Mutating a minibinder against the bacterial ribonuclease P protein component

Target, the ribonuclease P protein component: MHRSHRLRKNEEFQKVFQKGKSAANKQFVIYTLENQGQATFRIGISASKKIGNAVTRNKVKRLLKEAIAAIEDRIKPHLDIIVIVRPGVEEMPLASIQGSLMHALKRAKAIKAVEIHNEKRG

Starting binder: MTLEEKFAIEFLRYLRKHGGVPEDVRQELIAQYEIFLATVEFVKENLDELSEKQKEEFMIKTFPKLLRKLDEIVEEWRRRRQ

A model of the two together, with the target as the first chain:
Amino acid sequence: MHRSHRLRKNEEFQKVFQKGKSAANKQFVIYTLENQGQATFRIGISASKKIGNAVTRNKVKRLLKEAIAAIEDRIKPHLDIIVIVRPGVEEMPLASIQGSLMHALKRAKAIKAVEIHNEKRG
Amino acid sequence: MTLEEKFAIEFLRYLRKHGGVPEDVRQELIAQYEIFLATVEFVKENLDELSEKQKEEFMIKTFPKLLRKLDEIVEEWRRRRQ
Repeated sequence: MHRSHRLRKNEEFQKVFQKGKSAANKQFVIYTLENQGQATFRIGISASKKIGNAVTRNKVKRLLKEAIAAIEDRIKPHLDIIVIVRPGVEEMPLASIQGSLMHALKRAKAIKAVEIHNEKRG
Repeated sequence: MTLEEKFAIEFLRYLRKHGGVPEDVRQELIAQYEIFLATVEFVKENLDELSEKQKEEFMIKTFPKLLRKLDEIVEEWRRRRQ
């Protein structure tokens, strides 16, 4: 995941938590906030302490960064996004994590609308 | 008493006040509290430039947003059962 897509500043996180919308599935909580001042999306990732020790949490964060990079062309621009990883993800294979992440992002309305060209990417 | 213990007490009081809600609504309330706890954990781990006092102020400022979200869930349930 490119550094240009990283949400990093305190004020940015606070703003998303305070003003943003949330959606969730079993594996993820997604906060979103529209930010027309940003040409792209930005994402911050957090892993719950209930997932395990620091090694396990960092492994989960790395897998999520990989999953996000694989779909970054599908993510809407002009969004600041926080992904909070819930317990259970640490036991999942990457493919299941990717599917669940896509599902959560869709529920958060963070995925671009289906285009007539989606069949070409199949 | 820690700030997290105070939040837990306030949340338990909320659940008791609304003890008549169905189990699915109760689980939604608990899920929102878990989201709040995950948010608190995020701030502690990722906003290192904030002092401990600033982190606490953020959490205190954010807790009322949780309470408003819980109220929305309960009110939506009440509207649906009418």

All structures and outcomes here are computed predictions, untested by experiment.

Q: On the binder's third helix, K61 grazes target Q18, while K65 rests against Q18 and hydrogen bonds to the backbone of target F17 and Q18. Does predicted binding rise after K61T and K65A?

A: No, it stays about flat, and the starting design remains the running best. T61 still grazes Q18, while A65 has no lasting contact, so the lysine's bonds seem dispensable in this setting.

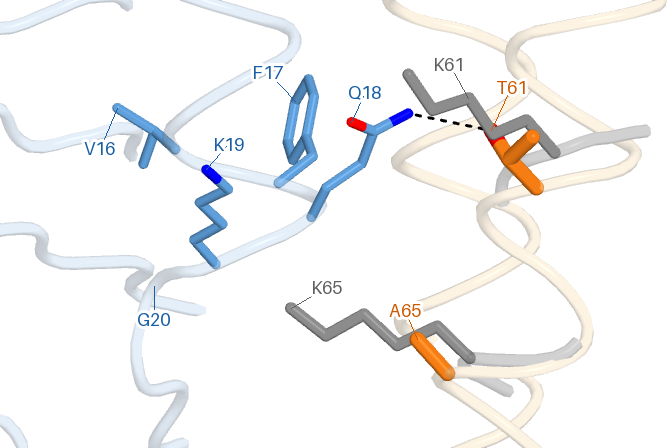
K61T and K65A beside target F17 and Q18, with old side chains gray, new ones orange and target residues blue. Throughout, dashed lines are the polar contacts of just the one model drawn; the description keeps to bonds found in a majority of the models.

Q: On the binder's second helix, E41 meets target S48 and K49, and F42 nestles against target F13, F17, I45 and S46. Does E41W with F42R raise, lower or preserve predicted binding?

A: It lowers it. The mutant cannot be placed reliably on the target. A charge in a largely hydrophobic patch is a plausible cause, though either mutation could be responsible.

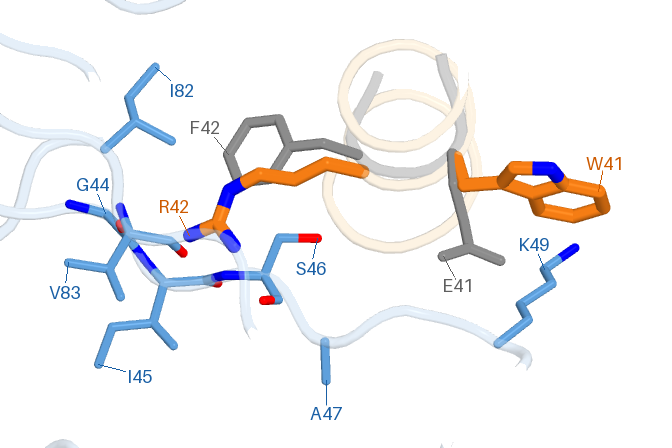
E41W and F42R laid onto the earlier pose, near target I45, S46 and K49.

Q: The binder's second-helix A38 touches target I84, and its loop residue L47 touches target N10 and F13. True or false: A38D with L47M is predicted to favor binding.

A: True, by a large margin, and this becomes the running best. D38 contacts target V29 and forms a salt bridge with target R86, replacing one from binder E34. M47 also reaches target Q14, and binder N46 gains a hydrogen bond to target S46. Both the charge pairing and the flexible methionine may contribute.

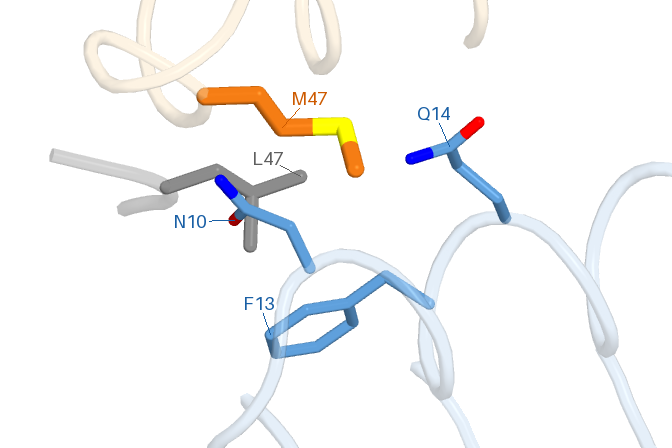
L47M beside target N10, F13 and Q14.

Q: Binder Q32, on the second helix, only brushes target S22. Does predicted binding rise after Q32E?

A: No, it falls. E32 brushes S22 just as lightly, so the contacts do not explain the loss.

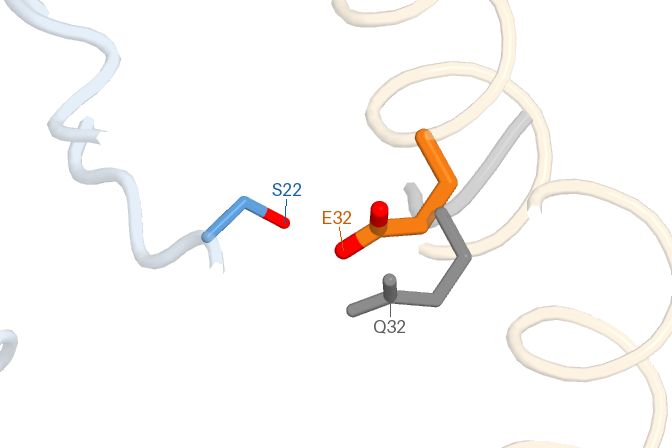
Q32E beside target S22.

Q: Binder F42 now sits among target F13, F17, S46, I82 and I84. Does F42Y raise, lower or preserve predicted binding?

A: It lowers it sharply, leaving no dependable pose. Tyrosine adds only a hydroxyl, which suggests that this greasy pocket poorly accommodates a polar group at the ring's tip.

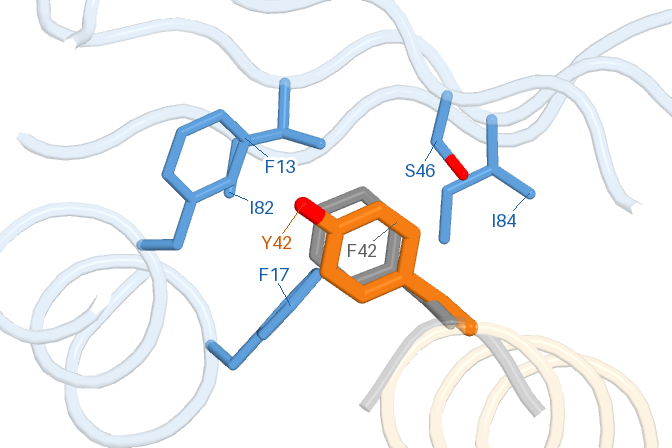
F42Y among target F13, F17, S46, I82 and I84.

Q: Binder E45, late in the second helix, lies against target K49 and hydrogen bonds to its backbone; binder M47 touches target N10, F13 and Q14. True or false: E45I with M47Q is predicted to favor binding.

A: False; it strongly disfavors modelled binding, and the binder's placement becomes uncertain. Isoleucine's side chain cannot hydrogen bond, and glutamine is more polar than methionine, so either could be at fault.

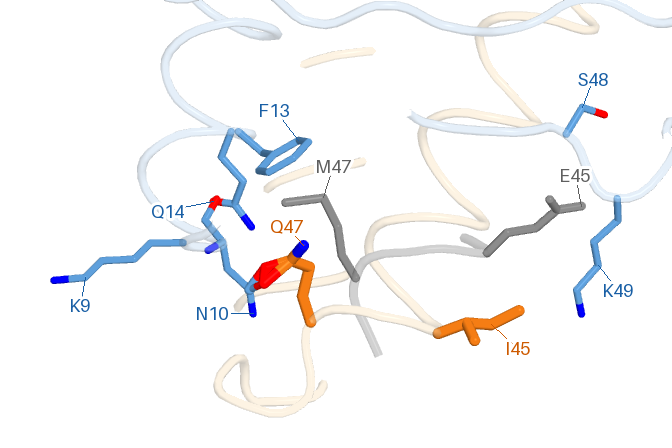
E45I and M47Q near target N10, F13, Q14 and K49.

Q: Binder K65 leans on target Q18 and now bonds to the backbone of target F17 and G20. Does predicted binding rise after K65R?

A: No, it falls. R65 bonds to the Q18 and G20 backbone, while binder I35 loses target Y31 and binder E45 loses its bond to target K49. The bulkier group may nudge the whole binder.

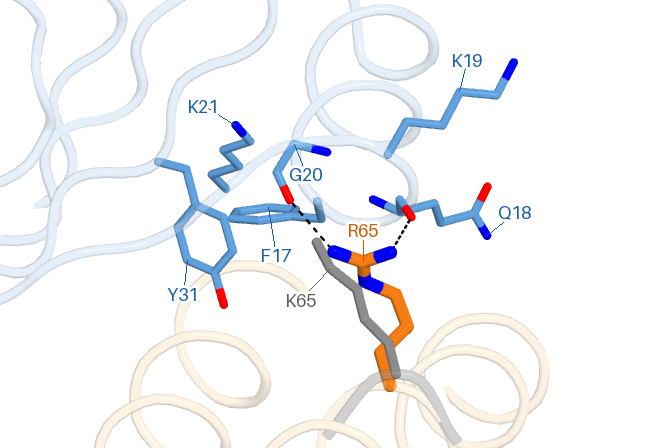
K65R near target F17, Q18, G20 and Y31.

Q: Binder N46 ends the second helix and hydrogen bonds to target S46, while M47 spans target N10, F13 and Q14. Does N46K with M47L raise, lower or preserve predicted binding?

A: It lowers it greatly. K46 trades the S46 bond for contact with F13, and L47 falls short of Q14. Either loss could matter.

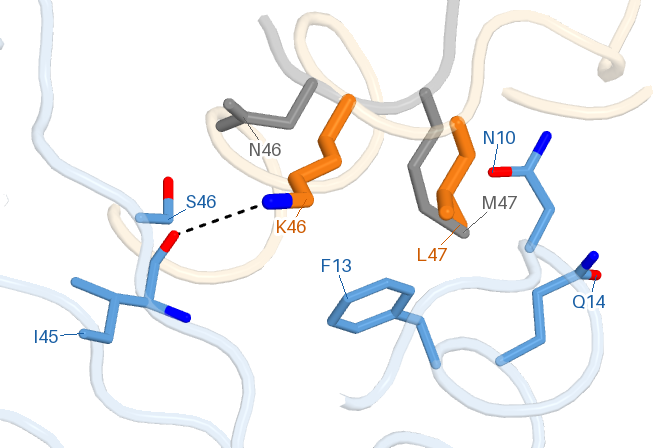
N46K and M47L near target F13, Q14 and S46.

Q: Binder L50, in the loop, skims target N10 and Q14. True or false: L50I is predicted to favor binding.

A: False; it disfavors computed binding. I50 skims the same residues, but binder E49 loses a hydrogen bond to N10. Isoleucine's branching near the backbone may disturb the loop, outweighing contacts gained by binder E41 and K65.

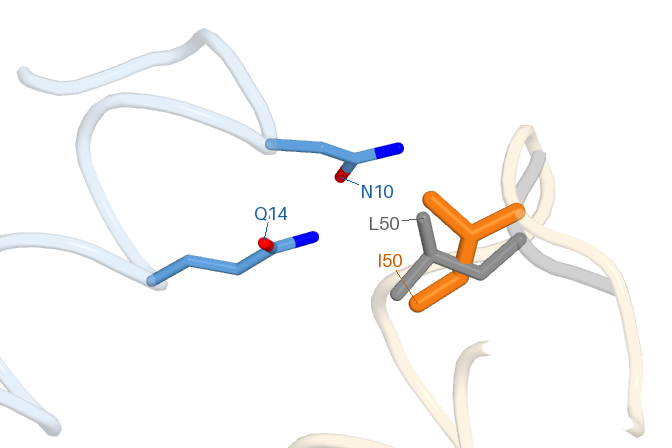
L50I beside target N10 and Q14.

Q: Binder E45 holds target K49, and binder M47 lies across target N10, F13 and Q14. Does predicted binding rise after E45R and M47Q?

A: No, it falls steeply, with no trustworthy pose. Arginine may be repelled by K49, but M47Q appears in both unsuccessful mutants at these two positions and could account for both.

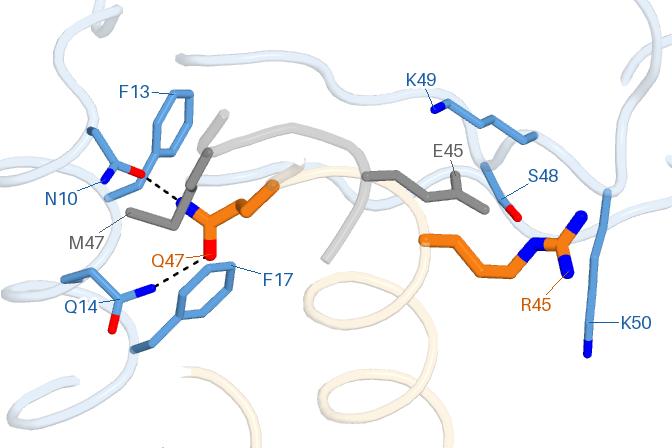
E45R and M47Q near target F13, Q14, K49 and K50.

Q: Binder E34, on the second helix, now scarcely reaches target R86. Does E34R raise, lower or preserve predicted binding?

A: It raises it, and E34R joins the running best. R34 also scarcely reaches R86, and like charges normally repel, so the contacts leave this gain unexplained.

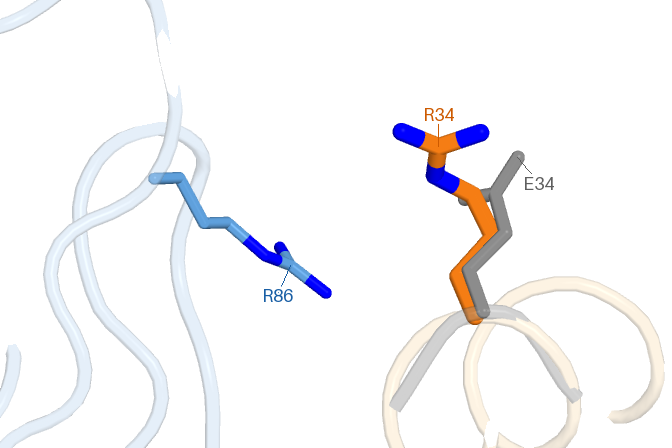
E34R beside target R86.

Q: Binder R34 grazes target R86, while binder F42 fills the pocket around target F17 and I84. True or false: R34W with F42K is predicted to favor binding.

A: False; predicted binding is far weaker, and no reliable arrangement emerges. Burying lysine's charge is the likelier problem, echoing the F42R mutant, though R34W may contribute.

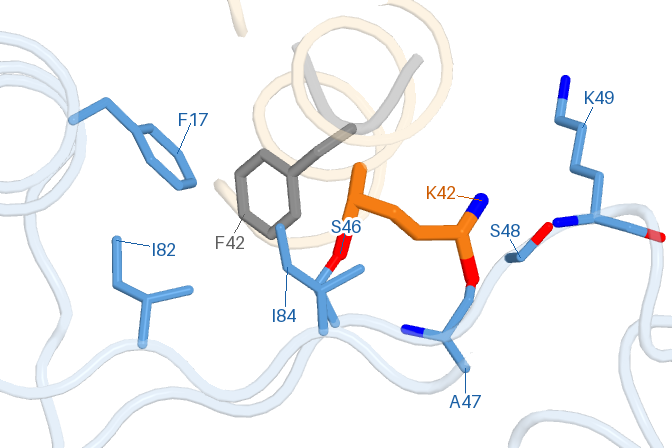
F42K near target F17, S46, I82 and I84.

Q: On the binder's second helix, A31 has no regular target contact and R34 brushes target R86. Does predicted binding rise after A31E and R34E?

A: No, it falls a long way. E31 only grazes R86, and E34 makes no lasting contact. Undoing E34R probably explains some of the drop; acids near R86 need not form a salt bridge.

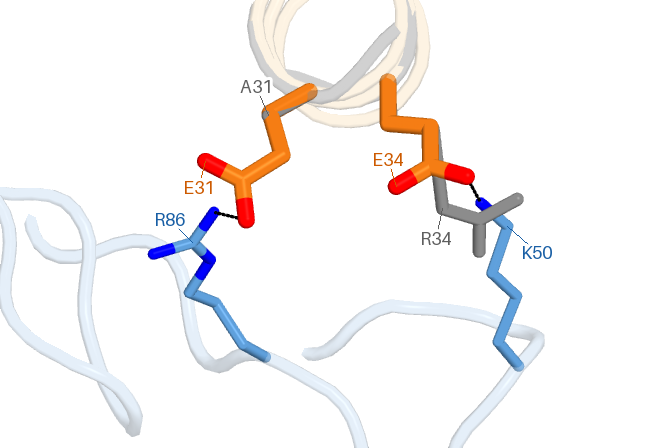
A31E and R34E near target K50 and R86, with the old binder laid onto the new pose.

Q: Binder N46 hydrogen bonds to target S46, while binder T62, on the third helix, makes no consistent contact. Does N46K with T62L raise, lower or preserve predicted binding?

A: It raises it greatly, and both mutations enter the running best. L62 settles against target F17 and Q18, whereas K46 merely skims target N10, I45 and S46. Added hydrophobic cover for F17 is a plausible reason, although binder V43 loses its contact there and neither mutation is tested alone.

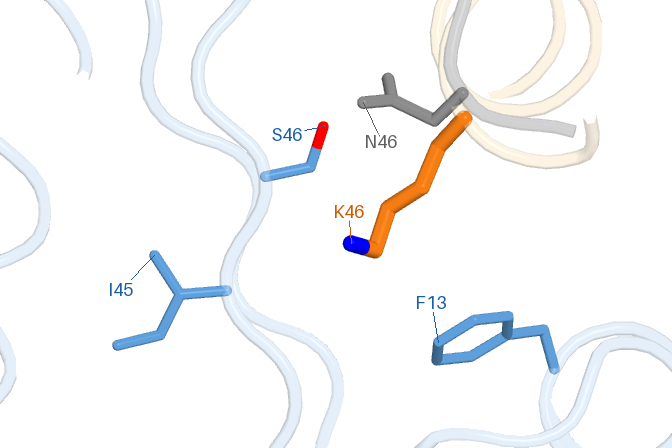
N46K near target F13, I45 and S46.

Q: Binder Q32 brushes target S22, and binder K46 skims target N10, I45 and S46. True or false: Q32Y with K46N is predicted to favor binding.

A: False; modelled binding is essentially unaffected, so the running best stands. Y32 remains peripheral and N46 regains its S46 bond. Unless these mutations cancel out, this points to T62L as the source of the preceding gain.

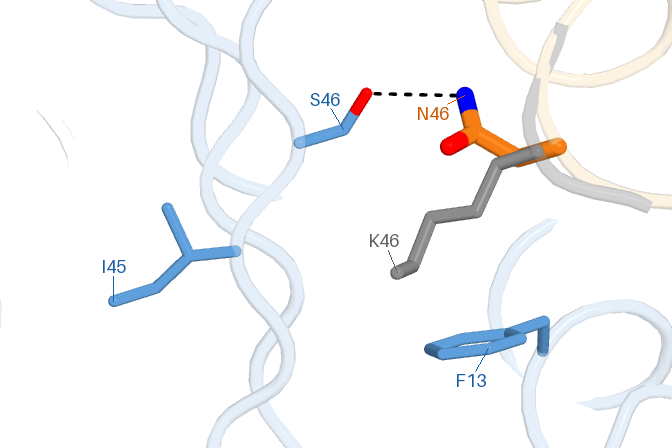
K46N near target F13, I45 and S46.

Q: Binder F42 occupies its hydrophobic pocket, and binder K65 contacts target Q18 and the G20 backbone. Does predicted binding rise after F42W and K65T?

A: No, it falls heavily. W42 gains a hydrogen bond to target S46 but loses target I82, and T65 hardly reaches Q18. Binder E41 loses its bonds to target S48 and K50, and binder K46 nears the like-charged target R57. The larger ring may shift the helix, though K65T could share the blame.

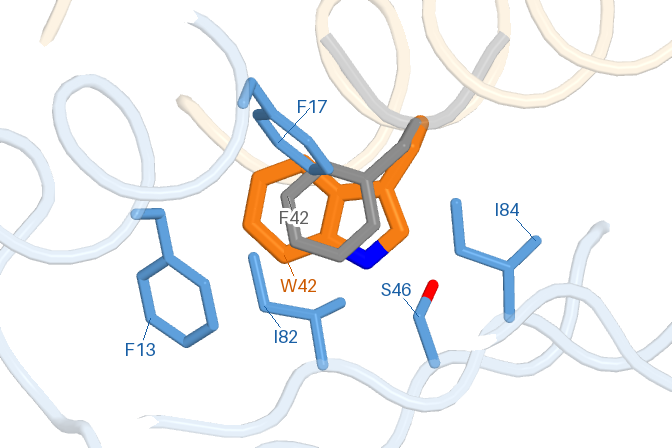
F42W among target F13, F17, S46, I82 and I84.

Q: Binder D38 touches target V29 and pairs with R86; binder E41 hydrogen bonds to target S48 and pairs with K50. Does D38A with E41P raise, lower or preserve predicted binding?

A: It lowers it. A38 touches target V29 and I84, and P41 touches S48, but the salt bridges vanish, as does the bond from binder T39 to target Y31. Lost charge pairing and proline's strain on a helix could both contribute.

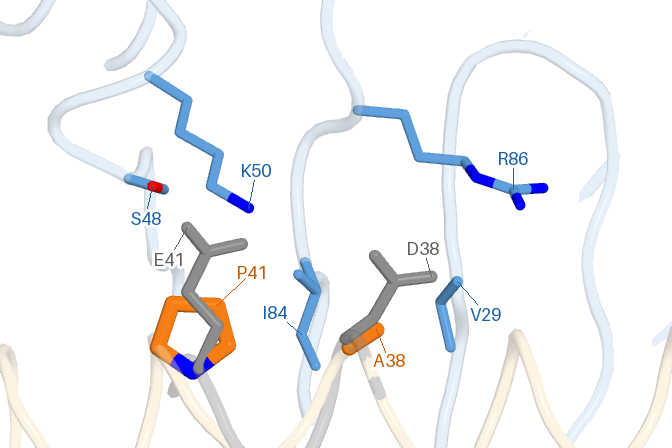
D38A and E41P near target V29, S48, K50, I84 and R86.

The best design overall carries E34R, A38D, N46K, L47M and T62L. It is predicted to bind far better than the start, through a confidently modelled interface.

Final binder: MTLEEKFAIEFLRYLRKHGGVPEDVRQELIAQYRIFLDTVEFVKEKMDELSEKQKEEFMIKLFPKLLRKLDEIVEEWRRRRQ

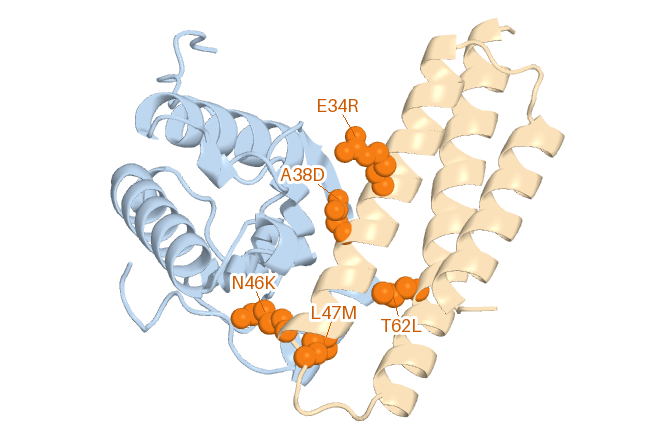
The final complex, with the target pale blue, the binder pale orange and side chains that differ from the start as orange spheres.

The predictions favor a hydrophobic center, with phenylalanine at binder position 42 against target F13, F17, I82 and I84. Around it, binder I35 and T39 cover target Y31, binder F58 and L62 cover target F17 and Q18, and the flexible binder M47 reaches target N10 and Q14.

At the rim, they favor acids at binder positions 38, 41 and 45, facing target R86, K50 and K49 respectively, and lysine over arginine at binder position 65. Arginine is preferred to glutamate at binder position 34 for reasons the contacts do not reveal, while position 46 appears to accept lysine or asparagine.

They disfavor the binder mutations F42Y, Q32E and L50I. Charged or larger residues at 42, glutamine at 47 and proline at 41 also look best avoided, although each appears only alongside another mutation.